Designing a minibinder for integration host factor subunit beta

A glutamate stands out from a helix of the target, integration host factor subunit beta from a Marinimicrobia bacterium, placing a negative charge beside a strip of valines and methionines. Our binder is a helical protein of 79 residues. Every structure here is computed, and the effect of each substitution is a prediction rather than a measurement.

Target: MKKKNYTKKEIAKQVADRLDLTTSKSYDVVTETFNVMREMMSKDRGITRIELRNFGTFSVKPAKAKPRARNPRTNEEVYVPPHRKSHFKPGKLLKSSLRKPL

Starting binder: SRRRLSNLSPREFAKVLRLFFSLFFDEGDEATREARRAAADRYSRAKSSGESADAIGRLATSFIDAAFSFASSSSSSDS

Modelled complex:
Amino acid sequence: MKKKNYTKKEIAKQVADRLDLTTSKSYDVVTETFNVMREMMSKDRGITRIELRNFGTFSVKPAKAKPRARNPRTNEEVYVPPHRKSHFKPGKLLKSSLRKPL
Amino acid sequence: SRRRLSNLSPREFAKVLRLFFSLFFDEGDEATREARRAAADRYSRAKSSGESADAIGRLATSFIDAAFSFASSSSSSDS
């Protein structure tokens, strides 16, 4: 299976081409977009969702404490306090594309 | 950071807004198109009136934030 790694710079280059922006301006737009998204996902302690039409939904949910987890290096019992986890659910268009056979 | 989006021309910012609004809303909805045009016009007026790069950048960022927030409200009302 081949690996293909895209970076934020590559995303910005393609956005620049589609919107007829310089790559530098596009990079700033993309960067600010993800800054806003990160702030939204971080600032609320409850459940947060960012729904992107025709792409998918980012969510943040509380995760329960793990009072009897283990450190895999030392095999010692550790306490993992309550925290938050993120999740991405693909929308219909993306999900259909990913169901195509390899 | 605060000046990041101030380098866009009004036309370029309008293109960016069109992209963002398409991620959240039905492009056929007239209220959505009017909101997008109003945001683009406000940005254009800020540039024409000589507002600082920092103020213009904050304004642009506030429209991105508003688009995400407005989409959450619209999703609730569509159910």

That glutamate is E32, met at first by binder R4, L5 and T61. Nearby, binder L5, L8, V16 and F20 gather around target V29, while binder F68 rests against target V36, M37, M40 and I50. Each mutant is compared with its parent, the best design so far, and all substitutions are in the binder.

Does the L5K, N7I, E12A mutant hold the target more tightly? Seemingly not; its predicted grip loosens greatly. In the parent, L5 lies against target D28, V29 and E32, the N7 backbone hydrogen-bonds to target K25, and E12 forms a salt bridge with that lysine. The mutant cannot be placed reliably, perhaps because it both charges a hydrophobic contact and removes a charge pair.

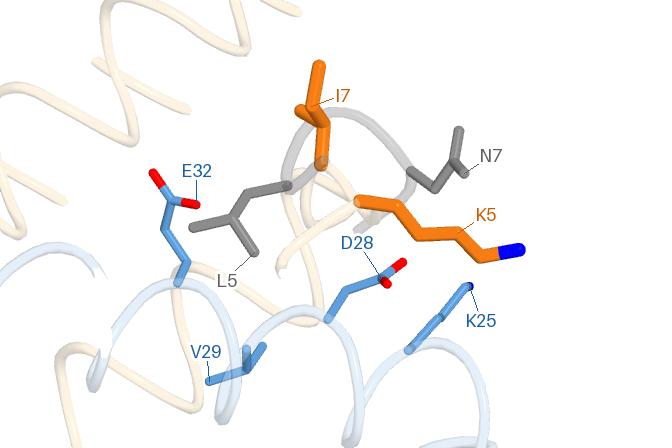
L5K and N7I overlaid on the parent's pose, with old side chains gray, new ones orange and target K25, D28, V29 and E32 blue. Dashes in these pictures mark polar contacts in a single prediction; a bond that most other predictions lack is treated as absent in the text.

Hypothetically, would N7E, F24I and F68A make binding worse or better? Much worse, by prediction, with no dependable pose. The parent's F24 leans on target L52, and alanine could hardly cover the hydrophobic patch under F68. Lost packing is a plausible cause, though the substitutions cannot be judged separately.

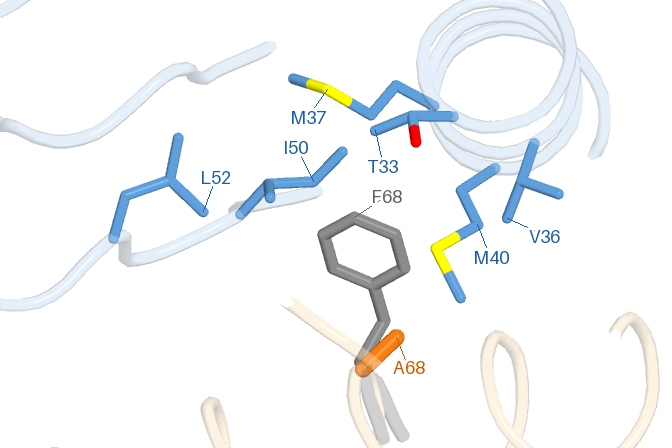
F68A overlaid on the parent's pose, near target V36, M37, M40 and I50.

Do R4N and F25L disrupt the binder's association with the target? Yes, modelled association suffers. R4 reaches along target D28, T31 and E32, pairing with the glutamate, whereas the short, neutral asparagine only grazes D28. Binder position 25 makes little contact either way, but L23 loses its backbone hydrogen bond to target R53, so either region could be responsible.

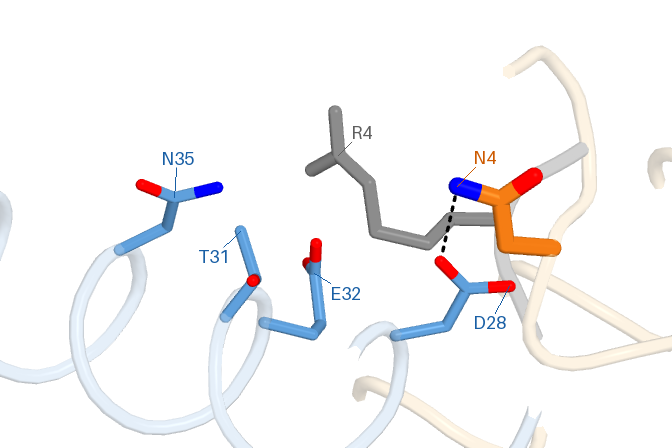
R4N beside target D28, T31 and E32.

Good or bad for binding: K15R with D65A? Good, in the prediction, and this mutant becomes the parent. K15 hydrogen-bonds to the backbone of target L19; arginine, with its broader head, bonds to the backbones of both L19 and D20 and rests against L19. Binder position 65 only brushes target V36 and M40 before and after, but removing an acid near those nonpolar residues may also help.

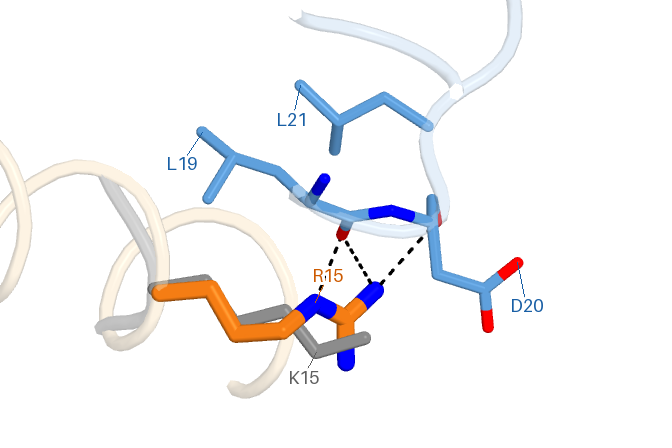
K15R beside target L19, D20 and L21.

Should we expect the R4T, L5Y mutant to keep, gain or lose binding? It is likely to lose a great deal. Threonine still touches target D28 and E32 but cannot form arginine's salt bridge. Tyrosine keeps leucine's contacts with target V29 and E32 but leaves D28, and binder T61 loses hold of E32, suggesting that the ring disturbs its neighbours.

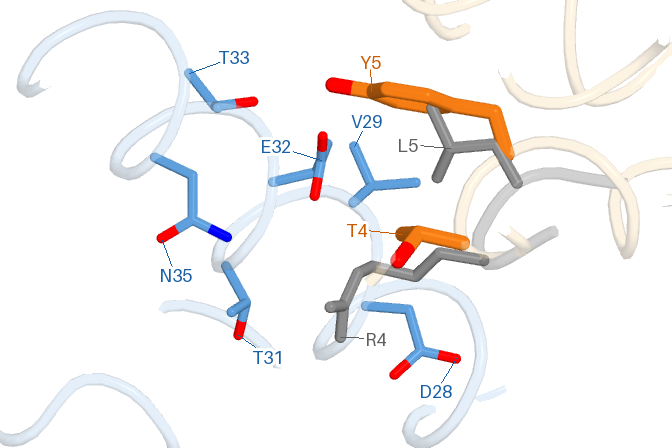
L5Y and R4T beside target D28, V29 and E32.

Are V16M and T61Y expected to increase affinity? No; a decrease is expected. Methionine touches target V29 as valine does. Tyrosine, however, gives up threonine's hydrogen bond to target E32, reaching target V36 and E39 instead, and binder R4 loses its salt bridge to E32. The new contacts apparently fail to repay those losses.

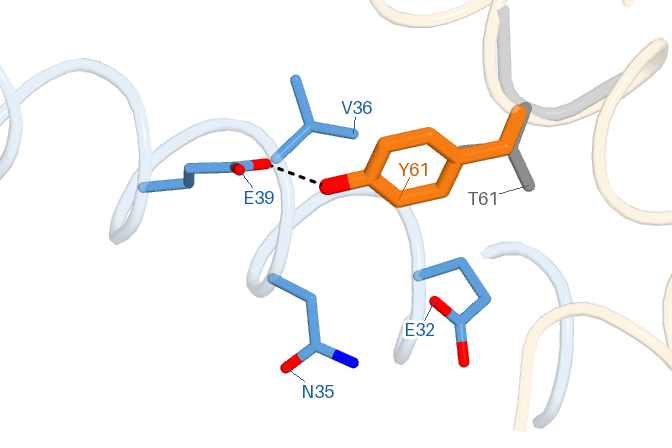
T61Y among target E32, V36 and E39.

Does the V16A, F24D mutant hold on more tightly? Seemingly not; its computed grip is far looser and its placement uncertain. The parent's V16 and F24 cover target V29 and L52, respectively. Shrinking one and making the other an acid probably leaves those hydrophobic surfaces poorly matched.

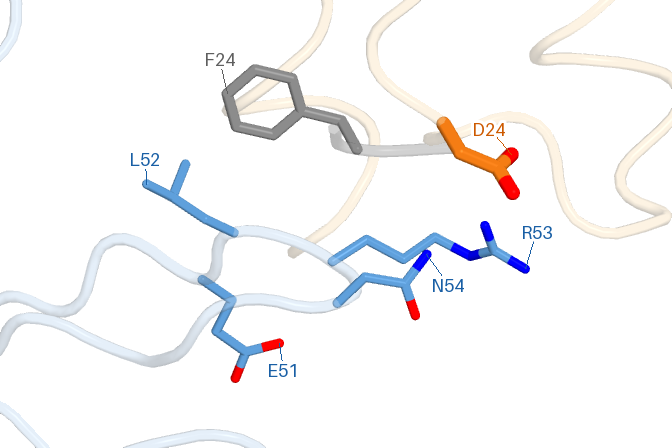
F24D overlaid on the parent's pose, near target E51, L52 and R53.

Would E12S and F68Y make binding worse or better? Far worse, the prediction says, and no trustworthy pose emerges. Serine cannot replace E12's salt bridge to target K25, and tyrosine would bring a hydroxyl to the largely nonpolar patch around target M37 and I50. Either could be costly.

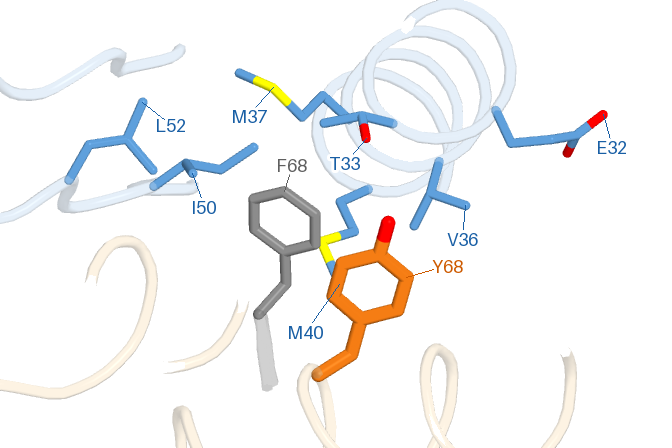
F68Y near target V36, M37, M40 and I50.

Do L8Q and L19K disrupt association? Yes, predicted association is severely disrupted, leaving the pose unclear. In the parent, L8 lies along target K25, and binder L19 meets the target's own L19. Polar replacements presumably suit these contacts badly, since burying an amide or a charge means stripping away its water.

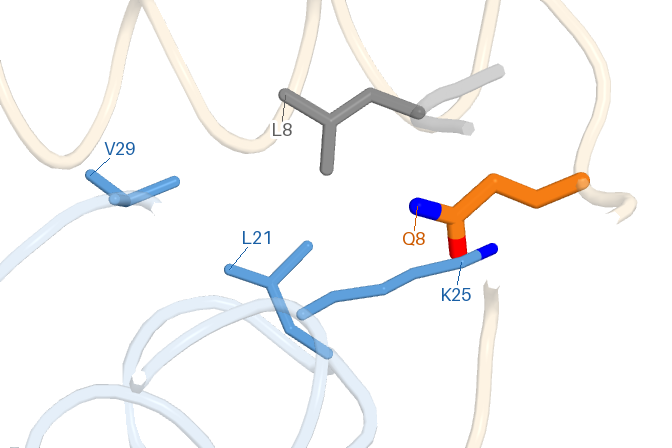
L8Q overlaid on the parent's pose, near target L21, K25 and V29.

Good or bad for binding: R15K with E34R? Neither, as modelled, so the parent stays. Lysine keeps the hydrogen bond to the backbone of target L19 and exchanges the one to D20 for a salt bridge. Binder position 34 makes no lasting contact. Either base seems acceptable at position 15, which cautions against crediting the earlier gain to K15R alone.

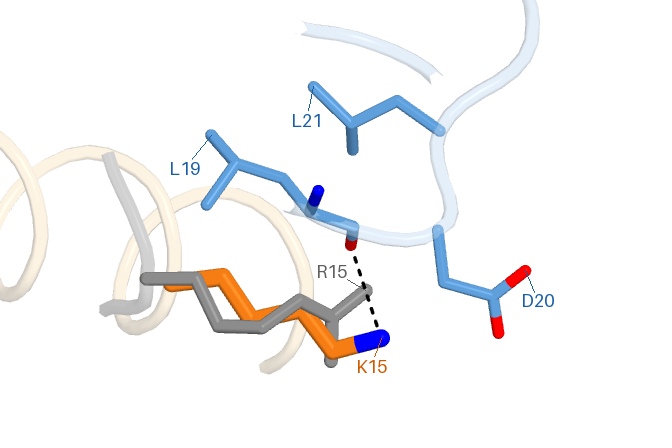
R15K beside target L19, D20 and L21.

Is the L19D, I64F mutant expected to keep, gain or lose binding? It is likely to lose heavily, and it has no reliable pose. Once again a charge replaces the binder leucine facing target L19. I64 has no persistent target contact in this parent, but a bulky ring there might cause trouble too.

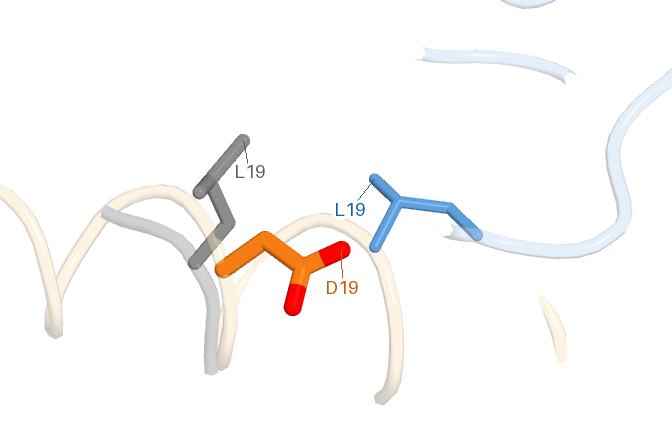
Binder L19D overlaid on the parent's pose, opposite target L19.

Are F68M and S77L expected to raise affinity? No; little change is expected, and the parent is kept. Methionine retains phenylalanine's contacts with target T33 and M37 while giving up V36, M40 and I50. Binder position 77 stays out of the interface. A flexible hydrophobic chain can evidently stand in for the ring.

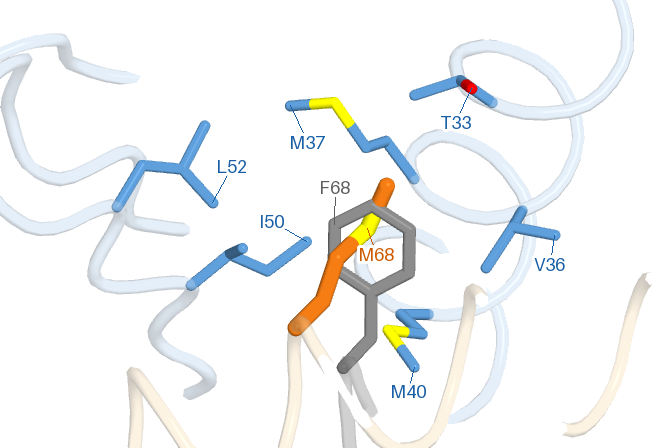
F68M near target T33, V36, M37, M40 and I50.

Does the L23Q, S72D, S74K mutant grip more tightly? Seemingly not; its modelled hold weakens sharply, with no convincing placement. The parent's L23 bonds backbone to backbone with target R53, S72 just skims target R49, and S74 has no regular partner. Glutamine could make the same backbone bond, so these contacts do not explain the loss.

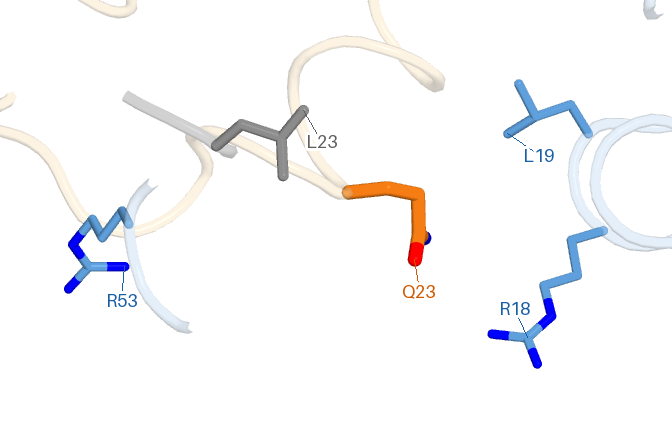
L23Q overlaid on the parent's pose, near target R18, L19 and R53.

Hypothetically, would L5W and F25W make binding worse or better? Much worse, as computed. Binder position 25 remains at the fringe of target R53. Tryptophan at position 5 keeps target V29 and E32 but loses D28, and binder T61 parts from E32. The mutant carrying L5Y shows the same pattern, suggesting that large rings fit poorly here.

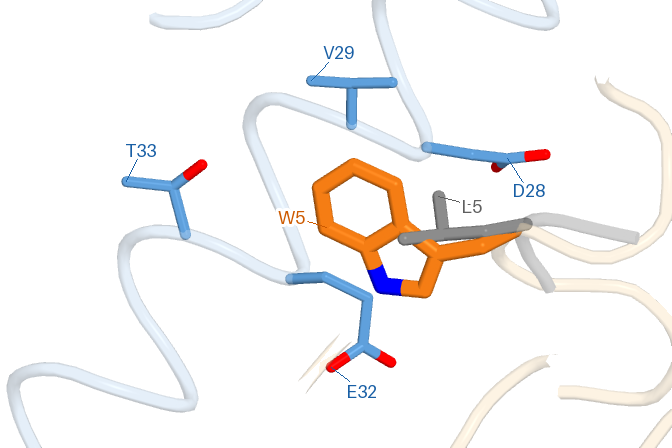
L5W beside target D28, V29, E32 and T33.

Do N7R and S79Q disrupt association? No, predicted association improves, and this mutant becomes the parent. Arginine preserves asparagine's backbone hydrogen bond to target K25, lies along that lysine, hydrogen-bonds to target S24 and pairs with target D28. Elsewhere, the binder's F25 backbone gains a bond to target R53, although R4 loses its salt bridge to target E32. Since position 79 remains outside the interface, N7R is the likelier contributor.

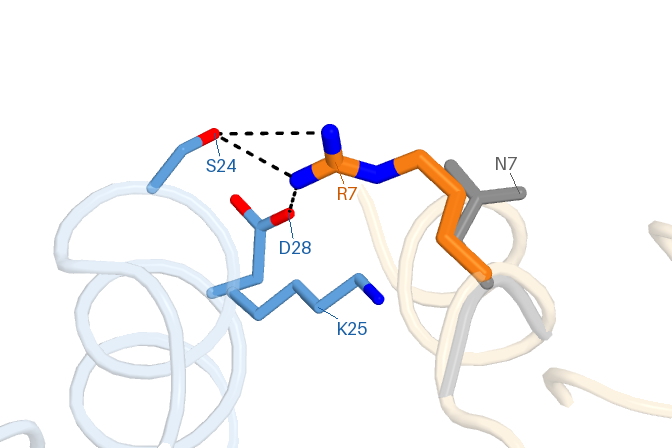
N7R beside target S24, K25 and D28.

Good or bad for binding: F20L, E34R and T61S together? Good, by prediction, and all are kept. Serine maintains threonine's hydrogen bond to target E32. Leucine gives up phenylalanine's packing against target V29 and scarcely reaches T33, while R34 finds no steady partner. Binder I64 and A65 now settle against target E32 and V36, respectively, so the smaller side chains may let their helix sit closer, though no single substitution can take the credit.

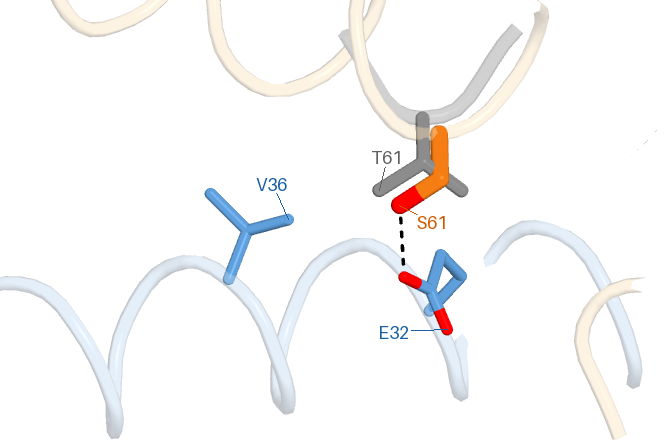
T61S beside target E32 and V36.

This last mutant is the best design overall, with a confidently modelled interface and far better predicted binding than the start. It carries N7R, K15R, F20L, E34R, T61S, D65A and S79Q.

Final binder: SRRRLSRLSPREFARVLRLLFSLFFDEGDEATRRARRAAADRYSRAKSSGESADAIGRLASSFIAAAFSFASSSSSSDQ

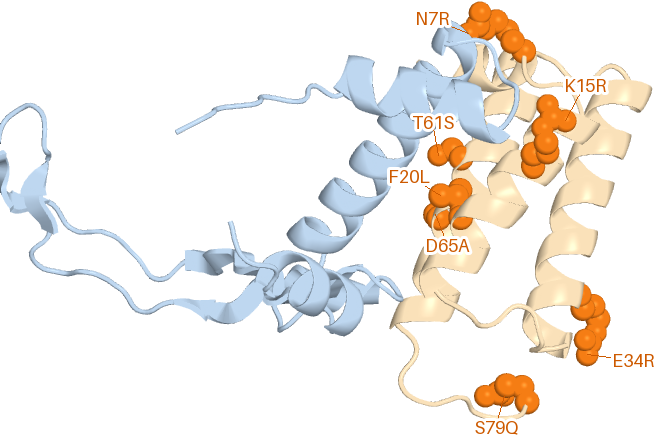
The final complex, with the target pale blue, the binder pale orange and side chains that differ from the start as orange spheres.

What, then, does this target want? The predictions favour a hydrophobic centre: binder L5 and V16 against target V29, L8 along target K25, L19 against target L19, F24 on target L52, and phenylalanine or methionine at position 68 against target T33 and M37. A small hydroxyl side chain at binder position 61 suits target E32, and alanine at 65 fits beside target V36.

Around that centre, they favour matched polar partners: arginine at binder position 7 for target S24 and D28, glutamate at 12 for target K25, and arginine or lysine at 15 for target L19 and D20. In the final model, binder R2, R4 and D26 also pair with target E32, D28 and R53, respectively, and the binder's L23 backbone bonds to that of R53.

They disfavour mutants with large rings at binder positions 5 or 61, polar or charged replacements for the hydrophobic contacts, loss of the charge at 4 or 12, or alanine or tyrosine at 68. Because these substitutions all come in combinations, each preference remains an inference, firmest where different mutants tell the same story.